# Mutating a nanobody against a Cellulomonas STAS domain-containing protein

Target, a STAS domain-containing protein from Cellulomonas: MDGVAQVWGPEDRVGTVRVLATAEAVEITLTGEVDAELGEELDAAARVVHEYGLPVRMDATDVTFMDSTGVRLIARCYANGPVTVTASPTVRFLLEILAMDDVLAAPQ

Starting nanobody (both chains numbered sequentially): QVQLVESGGGLVQPRGSLRLSCAASGFTFSFAYESWYRQAPGKEREMVSTIFVGLGLTNYSDSVKGRFTISRDNAKNTVYLHMNSLKPEDTAVYYCNARISRGNPWGQGTQVTVSS

The predicted pose of the binder on its target:
């Protein structure tokens, strides 16, 4: 499975994860509610990031909720290398109060 | 639906202590964080302290650092605010707020009055 461009989640999920490794970056797209229900998918995304060792571009503009599970993914990506997060309001607020706002993409 | 119910407020002397509680009840939900806010008469509501569920991290406003401690009993879905060295400036209605997977509920508030 080249690039691992997959949409993850069970039939009753309210969130999704997509991961695509390109020549220049690992692109991660998150939607909906990012919590423990996506734990395995987020772990798989982290493994792709670790395997490729490339900068991460994370699109979280459609994320409606994020708890510690999602924050841990961002932290693991950041420990591996450069990461830029384009955040929904709820994710932006969360990262700001955690003092992790260094990862946030510039406002449009 | 999730309900947040604060308790533990009251009248206290300066340099005294109080413990506020915020109990959450309702359907199963994921918590991102829970915060205590306060609002004094004629002032805007301000954040006092936040606890990040599952990360072991806490945050405090400068006005309460060293005097207040936030903690959470995860089994009871209850957040506490331990308030020490209370000052008249701490007089306010204290509100509990939570970010959960299906909303951002507020409690009704509990009055804390520190006599001058």
């Amino acid at each position: 499975m080249d690039g691992v461009a997959q949409v993850w989640g069970p039939e009753d999920r309210v969130g999704t994860v997509r991961v695509l490794a390109t020549a220049e970056a690992v692109e991660i797209t998150l939607t909906g509610e990012v919590d423990a229900e996506l734990g395995e998918e987020l772990d798989a995304a982290a493994r792709v990031v670790h395997e490729y060792g490339l900068p991460v571009r994370m699109d979280a503009t459609d994320v409606t909720f994020m708890d510690s599970t999602g924050v841990r993914l961002i932290a693991r990506c950041y420990a591996n290398g450069p990461v830029t997060v384009t955040a929904s309001p709820t994710v932006r607020f969360l990262l700001e109060i955690l003092a992790m706002d260094d990862v946030l993409a510039a406002p449009q | 639906q999730v309900q947040l119910v604060e308790s533990g407020g009251g009248l206290v002397q300066p340099r005294g202590s109080l413990r506020l509680s915020c109990a959450a009840s309702g359907f199963t939900f994921s918590f991102a964080y829970e915060s205590w806010y306060r609002q004094a008469p004629g002032k805007e509501r301000e954040m006092v302290s936040t606890i990040f569920v599952g990360l072991g991290l806490t945050n405090y406003s400068d006005s309460v650092k060293g005097r207040f401690t936030i903690s959470r009993d995860n089994a009871k879905n209850t957040v506490y605010l331990h308030m020490n060295s209370l000052k008249p400036e701490d007089t306010a209605v204290y509100y509990c707020n939570a970010r959960i997977s299906r909303g951002n509920p507020w409690g009704q508030g509990t009055q804390v009055t520190v006599s001058s």

All structures and effects on binding described here were computed from models of the complex, and none was measured.

## Round 1: A32S, F52M, I100A

In the nanobody, A32 (CDR1) lay against target F65 and D67, F52 (CDR2) covered target L94, I97 and L98, and I100 (CDR3) grazed target F65. The variant ranked better and became the template.

S32 kept alanine's contacts and added a hydrogen bond to the target's M66 backbone, a plausible gain for little extra bulk. M52 lay against target D67, S68, V71 and L98, while A100 stayed peripheral. Nanobody T50 gained contact with target I97, but G54 lost its backbone hydrogen bond to target R72 and L55 left target L98. No single mutation could be credited.

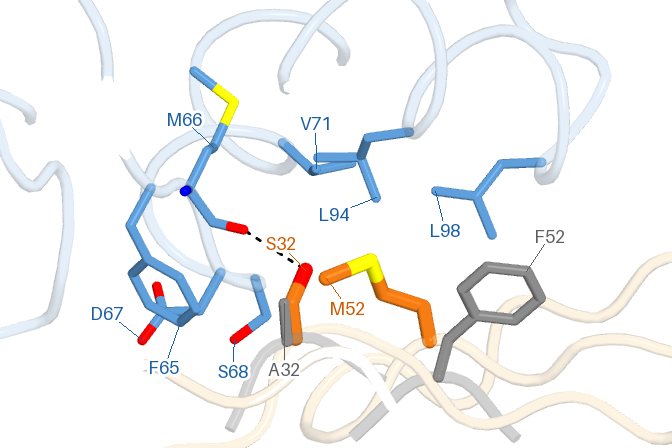
F52M and A32S near target F65, M66, D67, V71 and L98, with old side chains gray, new ones orange and target residues blue. Throughout, dashed lines are the polar contacts of just the one model drawn; the discussion ignores those that don't recur across predictions.

## Round 2: Y33E, S35Q, S101A

Y33 in CDR1 rested on target F93 and L94, S35 skimmed target I97, and S101 in CDR3 met target F65. This combination ranked far worse than the template.

No reliable complex was predicted. Placing a charged glutamate against a hydrophobic helix face was one possible cause.

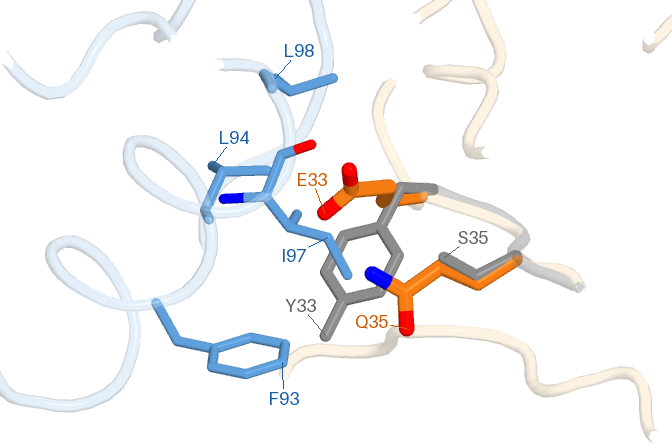
Y33E and S35Q, overlaid on the template's pose, near target F93, L94 and I97.

## Round 3: S32V, S35A, T50Y

S32 hydrogen-bonded to the target's M66 backbone, while T50 (CDR2) and, faintly, S35 touched target I97. The result ranked far worse.

Its binding mode was uncertain. Valine cannot make serine's hydrogen bond, and tyrosine may have been too large for threonine's space.

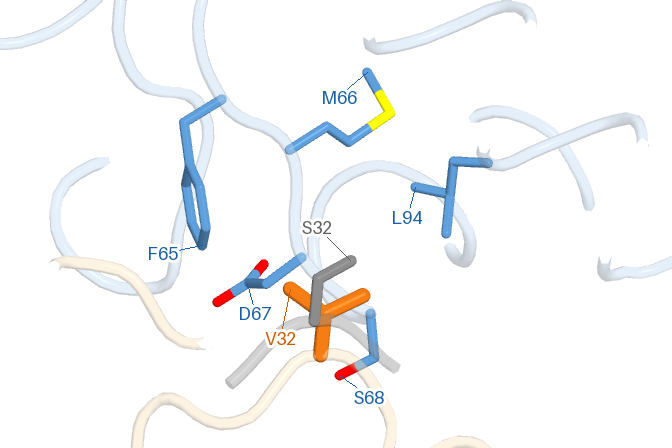
S32V near target F65, M66 and D67.

## Round 4: F31N, Y33L, N59I

F31 in CDR1 brushed target F65 and D67, and Y33 met target F93 and L94. N59 in CDR2 touched target L98 and hydrogen-bonded to the target's I97 backbone. Together the mutations ranked far worse.

The nanobody could not be placed with confidence. Losing aromatic surface or the N59 amide could each have contributed.

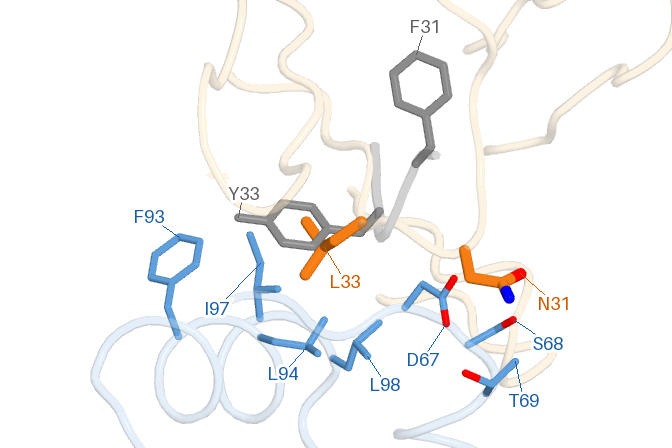
Y33L and F31N, overlaid on the template's pose, near target D67, F93 and L94.

## Round 5: S30N, L57P, R99N

S30 (CDR1) touched target F65, and L57 (CDR2) lay on target L98 and M100. R99 (CDR3) ran along target F65 and hydrogen-bonded to the target's T64 backbone. The template stayed, as this variant ranked far worse.

No dependable pose emerged. Asparagine probably lacked arginine's reach, and proline may have distorted CDR2.

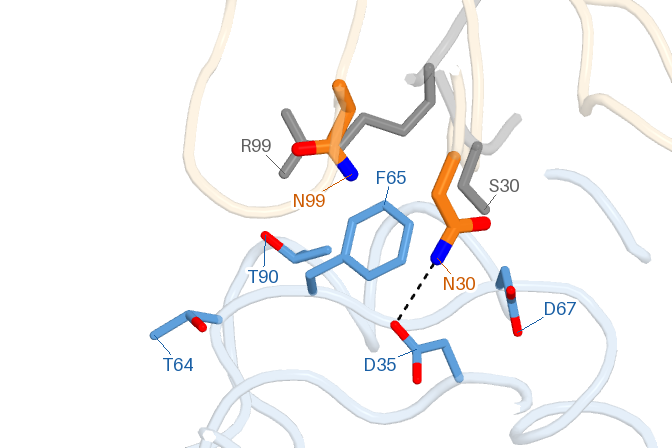
S30N and R99N near target T64, F65 and D67.

## Round 6: S32R, G54D, R99W

S32 and R99 flanked target F65, bonding to the target backbone at M66 and T64 respectively. G54 in CDR2 only grazed target S68 and R72. The triple mutant ranked far worse.

R32 hardly reached target F65, W99 lay against target F65 and T90, and D54 and the F31 backbone hydrogen-bonded to target S68. These gains apparently did not offset losing the bonds to target M66 and T64, along with Y33's contact with target F93 and M52's with target D67.

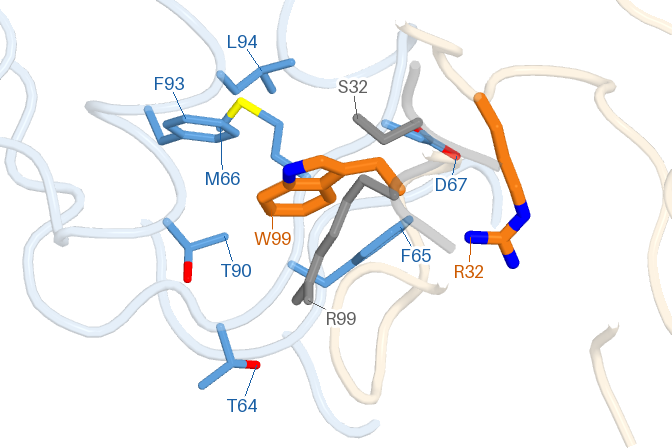
R99W and S32R near target T64, F65, M66 and T90.

## Round 7: M52F, V53D, A100T

M52 contacted target D67, S68, V71 and L98. V53 was at the fringe of target S68, and A100 at that of target F65. The design ranked far worse.

Without a trustworthy pose, contacts offered no explanation. Aspartate at 53 might have been repelled by the target's nearby D67.

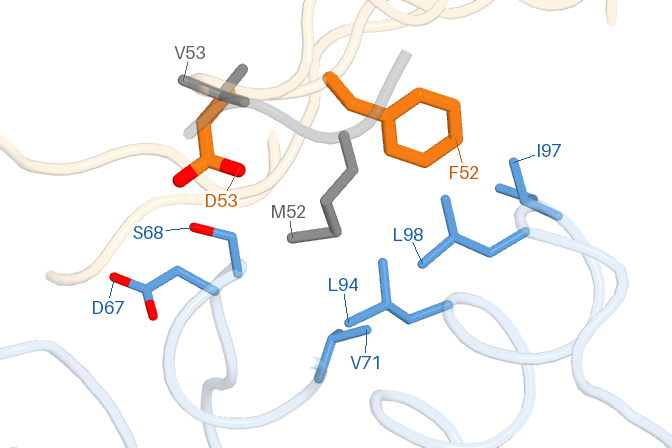
M52F and V53D near target D67, S68, L94 and L98.

## Round 8: L57R

Nanobody L57 sat against the hydrophobic target residues L98 and M100. Arginine there ranked far worse.

R57 still touched target L98 and hydrogen-bonded to its backbone, but left target M100. The new bond seemingly did not replace leucine's nonpolar fit.

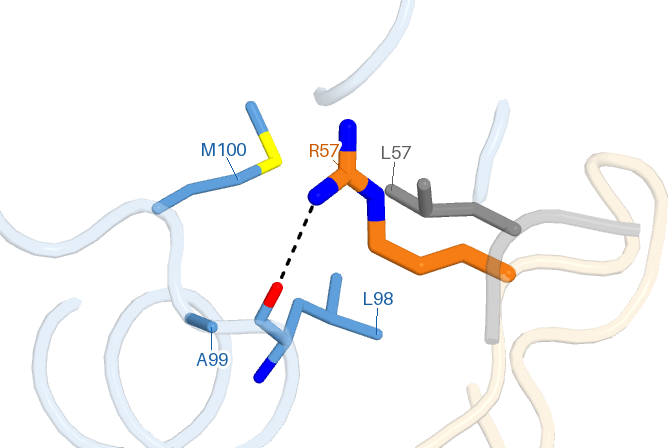
L57R near target L98, A99 and M100.

## Round 9: L57Y

The same leucine, on target L98 and M100, became tyrosine. This too ranked far worse.

Y57 likewise touched target L98, bonded to its backbone and lost target M100. Since tyrosine is neutral, charge alone was unlikely to explain the results here.

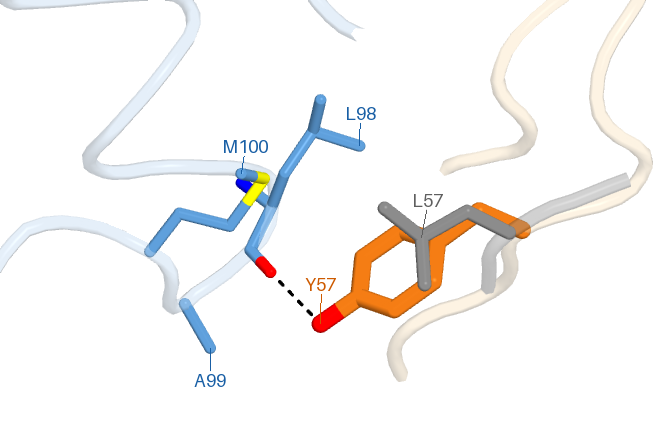
L57Y near target L98, A99 and M100.

## Round 10: Y33M

Nanobody Y33, lying against target F93 and L94, was mutated alone. Methionine ranked far worse.

The prediction gave no credible pose. With glutamate and leucine also appearing only in low-ranking variants, this suggested that the site needed tyrosine's broad, rigid ring rather than just a hydrophobic side chain.

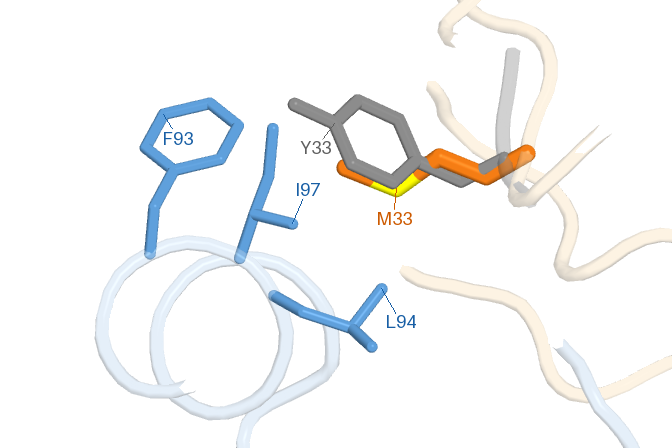
Y33M near target F93, L94 and I97.

## Round 11: L57N

Asparagine, polar but near leucine in size, replaced L57 beside target L98 and M100. The mutant ranked far worse.

N57 kept target L98 but not M100, and nanobody N59 lost its bond to the target's I97 backbone. Every single mutation at 57 had given up target M100, suggesting that this template relied on leucine's nonpolar contact.

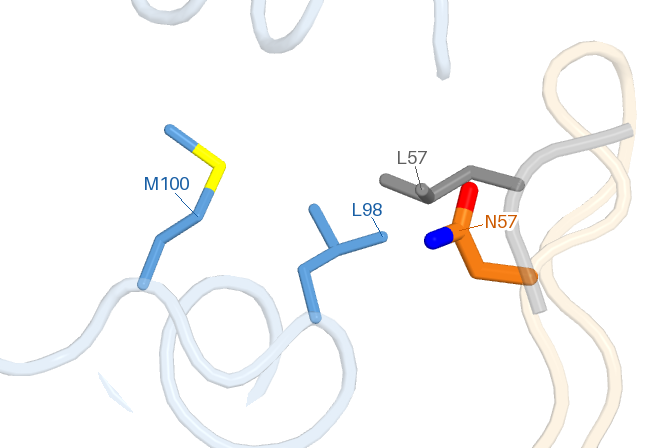
L57N near target L98 and M100.

## Round 12: S32A, V53N, N59D

S32 and N59 hydrogen-bonded to the target backbone at M66 and I97, while V53 skimmed target S68. Changing them gave a design that ranked far worse.

Its placement was unresolved. Neither alanine nor aspartate has a side chain that donates a hydrogen bond, so those backbone anchors may have gone.

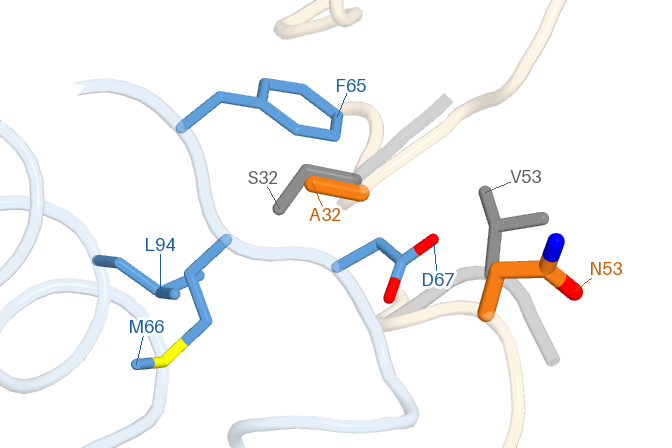
S32A and V53N, overlaid on the template's pose, near target F65, M66 and D67.

## Round 13: S32T, G54A, S101T

Each mutation added a methyl group. S32 touched target F65 and D67 and bonded to M66, G54 brushed target S68 and R72, and S101 met target F65. Despite the small changes, the variant ranked far worse.

A54 and T101 kept their predecessors' contacts, but T32 retained only target D67. R99 lost its bond to target T64, Y33 left target F93, and M52 left target D67. The losses resembled round 6, hinting that extra bulk at 32 or 54 disturbed the fit.

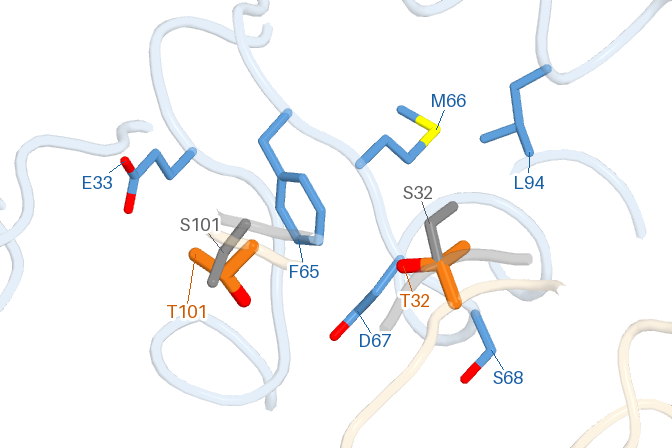
S32T and S101T near target F65, M66 and D67.

## Round 14: T50S

Nanobody T50 rested against target I97. Removing its methyl group produced a design that ranked far worse.

S50 scarcely reached target I97. The methyl probably supplied useful nonpolar contact, although so small a loss did not fully explain the drop.

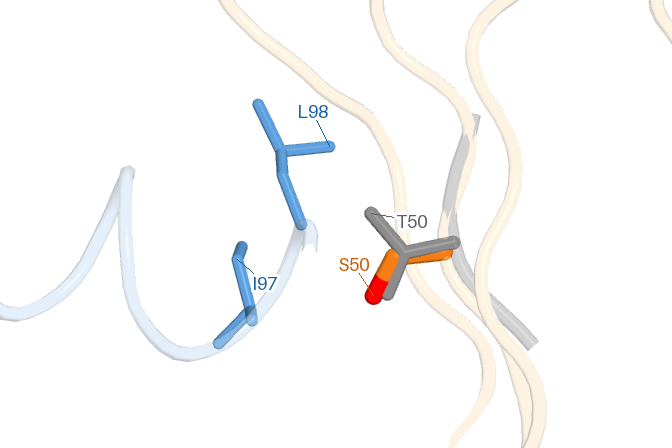
T50S near target I97 and L98.

## Round 15: M52F

M52, against target D67, S68, V71 and L98, reverted to phenylalanine with no other change. The variant ranked better and became the new template.

F52 again covered target L94, I97 and L98, and G54 regained its backbone bond to target R72, though T50 lost its contact with target I97. The ring probably suited this hydrophobic patch better than flexible methionine. In hindsight, round 1 likely improved despite F52M, and round 7 likely suffered from V53D, A100T or both.

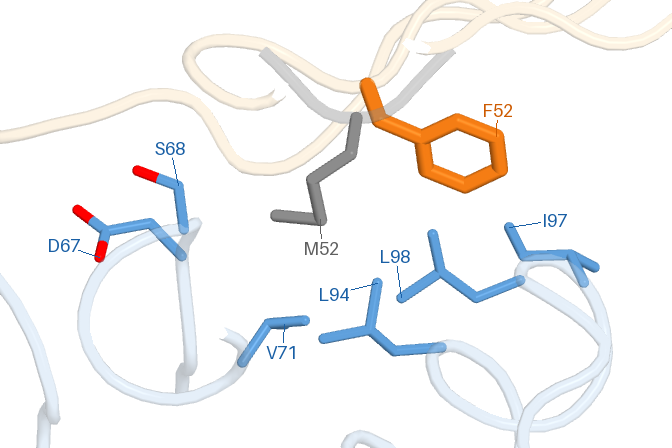
M52F near target V71, L94, I97 and L98.

## Round 16: F29Q, L55H, L57F

In the new template, F29 (CDR1) met target W8, L55 (CDR2) lay against target S68, V71 and R72, and L57 now only brushed target L98. The mutant ranked far worse.

No convincing complex formed in the model. More polar residues at 29 and 55 may have weakened the nonpolar contacts with target W8 and V71.

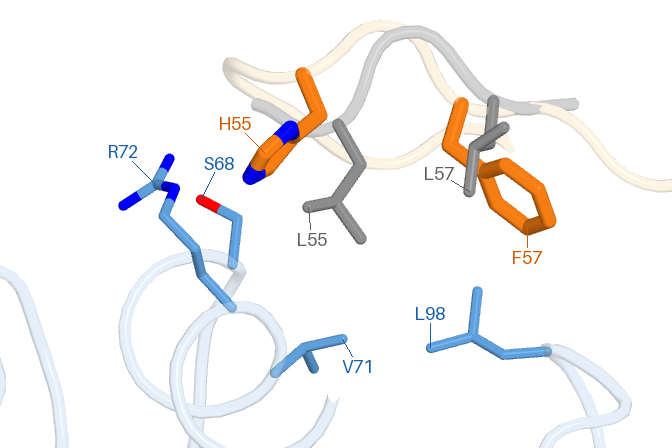
L55H and L57F near target S68, V71, R72 and L98.

## Round 17: F31L, S32G, L55R

F31 grazed target F65 and D67, S32 bonded to the target's M66 backbone, and L55 touched target S68, V71 and R72. This set also ranked far worse.

The pose was too uncertain to interpret. Glycine removed the serine hydroxyl, and R55 may have been repelled by target R72.

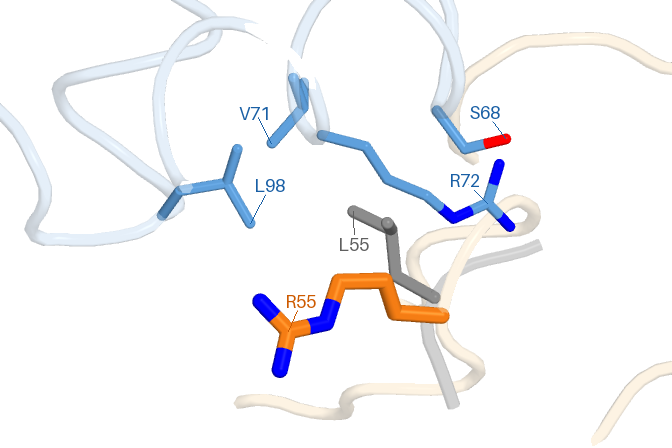
L55R, overlaid on the template's pose, near target S68, V71 and R72.

## Round 18: F52L, L55V, A100G

F52 covered target L94, I97 and L98, L55 met target S68, V71 and R72, and A100 skimmed target F65. With all three shortened, the design ranked far worse.

The nanobody shifted. L52 touched target S68 and L98, V55 kept only target S68, and G100 remained peripheral. T50 regained target I97, but S30 lost its contact with target F65 and its hydrogen bond to target D67, and G54 lost its bond to target R72. The smaller CDR2 side chains probably underfilled the surface between the target's helices.

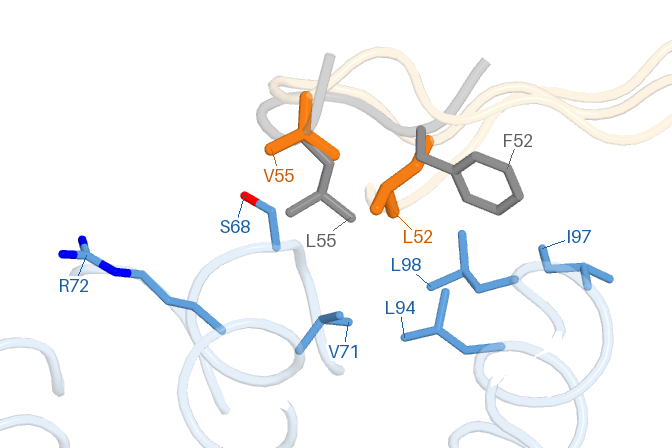
F52L and L55V near target S68, V71, R72, L94, I97 and L98.

## The final design

The round 15 template was the best overall: QVQLVESGGGLVQPRGSLRLSCAASGFTFSFSYESWYRQAPGKEREMVSTIFVGLGLTNYSDSVKGRFTISRDNAKNTVYLHMNSLKPEDTAVYYCNARASRGNPWGQGTQVTVSS

It ranked far better than the start, with a confidently predicted interface. Only A32S and I100A distinguished it, and neither was tested alone, although S32's new hydrogen bond offered the clearer explanation.

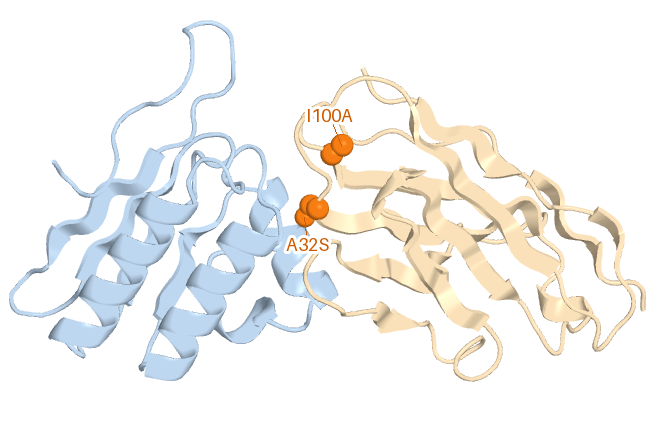
The final complex, with the target pale blue, the nanobody pale orange and the side chains that differ from the start as orange spheres.

## What the target wants from a binder

The predictions favor aromatic rings on the target's F93, L94, I97 and L98 helix face, supplied by nanobody Y33 and F52. Methionine ranked lower at either position. Around them, the best model placed L55 against target S68, V71 and R72, and F29 against target W8.

Along the target's T64–D67 loop, they favor small polar residues and one long arginine. Nanobody S30 bonded to target D67, S32 to the target's M66 backbone and R99 to its T64 backbone, and these residues and S101 all lay against target F65. Elsewhere, N59 bonded to the target's I97 backbone, the G54 backbone bonded to target R72, and R102 formed a salt bridge with target D12. Support for these roles came from modelled contacts and combined mutations only.

The predictions argue against replacing Y33 and, more tentatively, against enlarging nanobody positions 32 and 54 or shrinking 52 and 55. They also favor keeping T50 and L57, though these were tested singly only alongside M52, where they made closer contact. A new hydrogen bond that came at the cost of existing nonpolar contact did not improve predicted binding at position 57.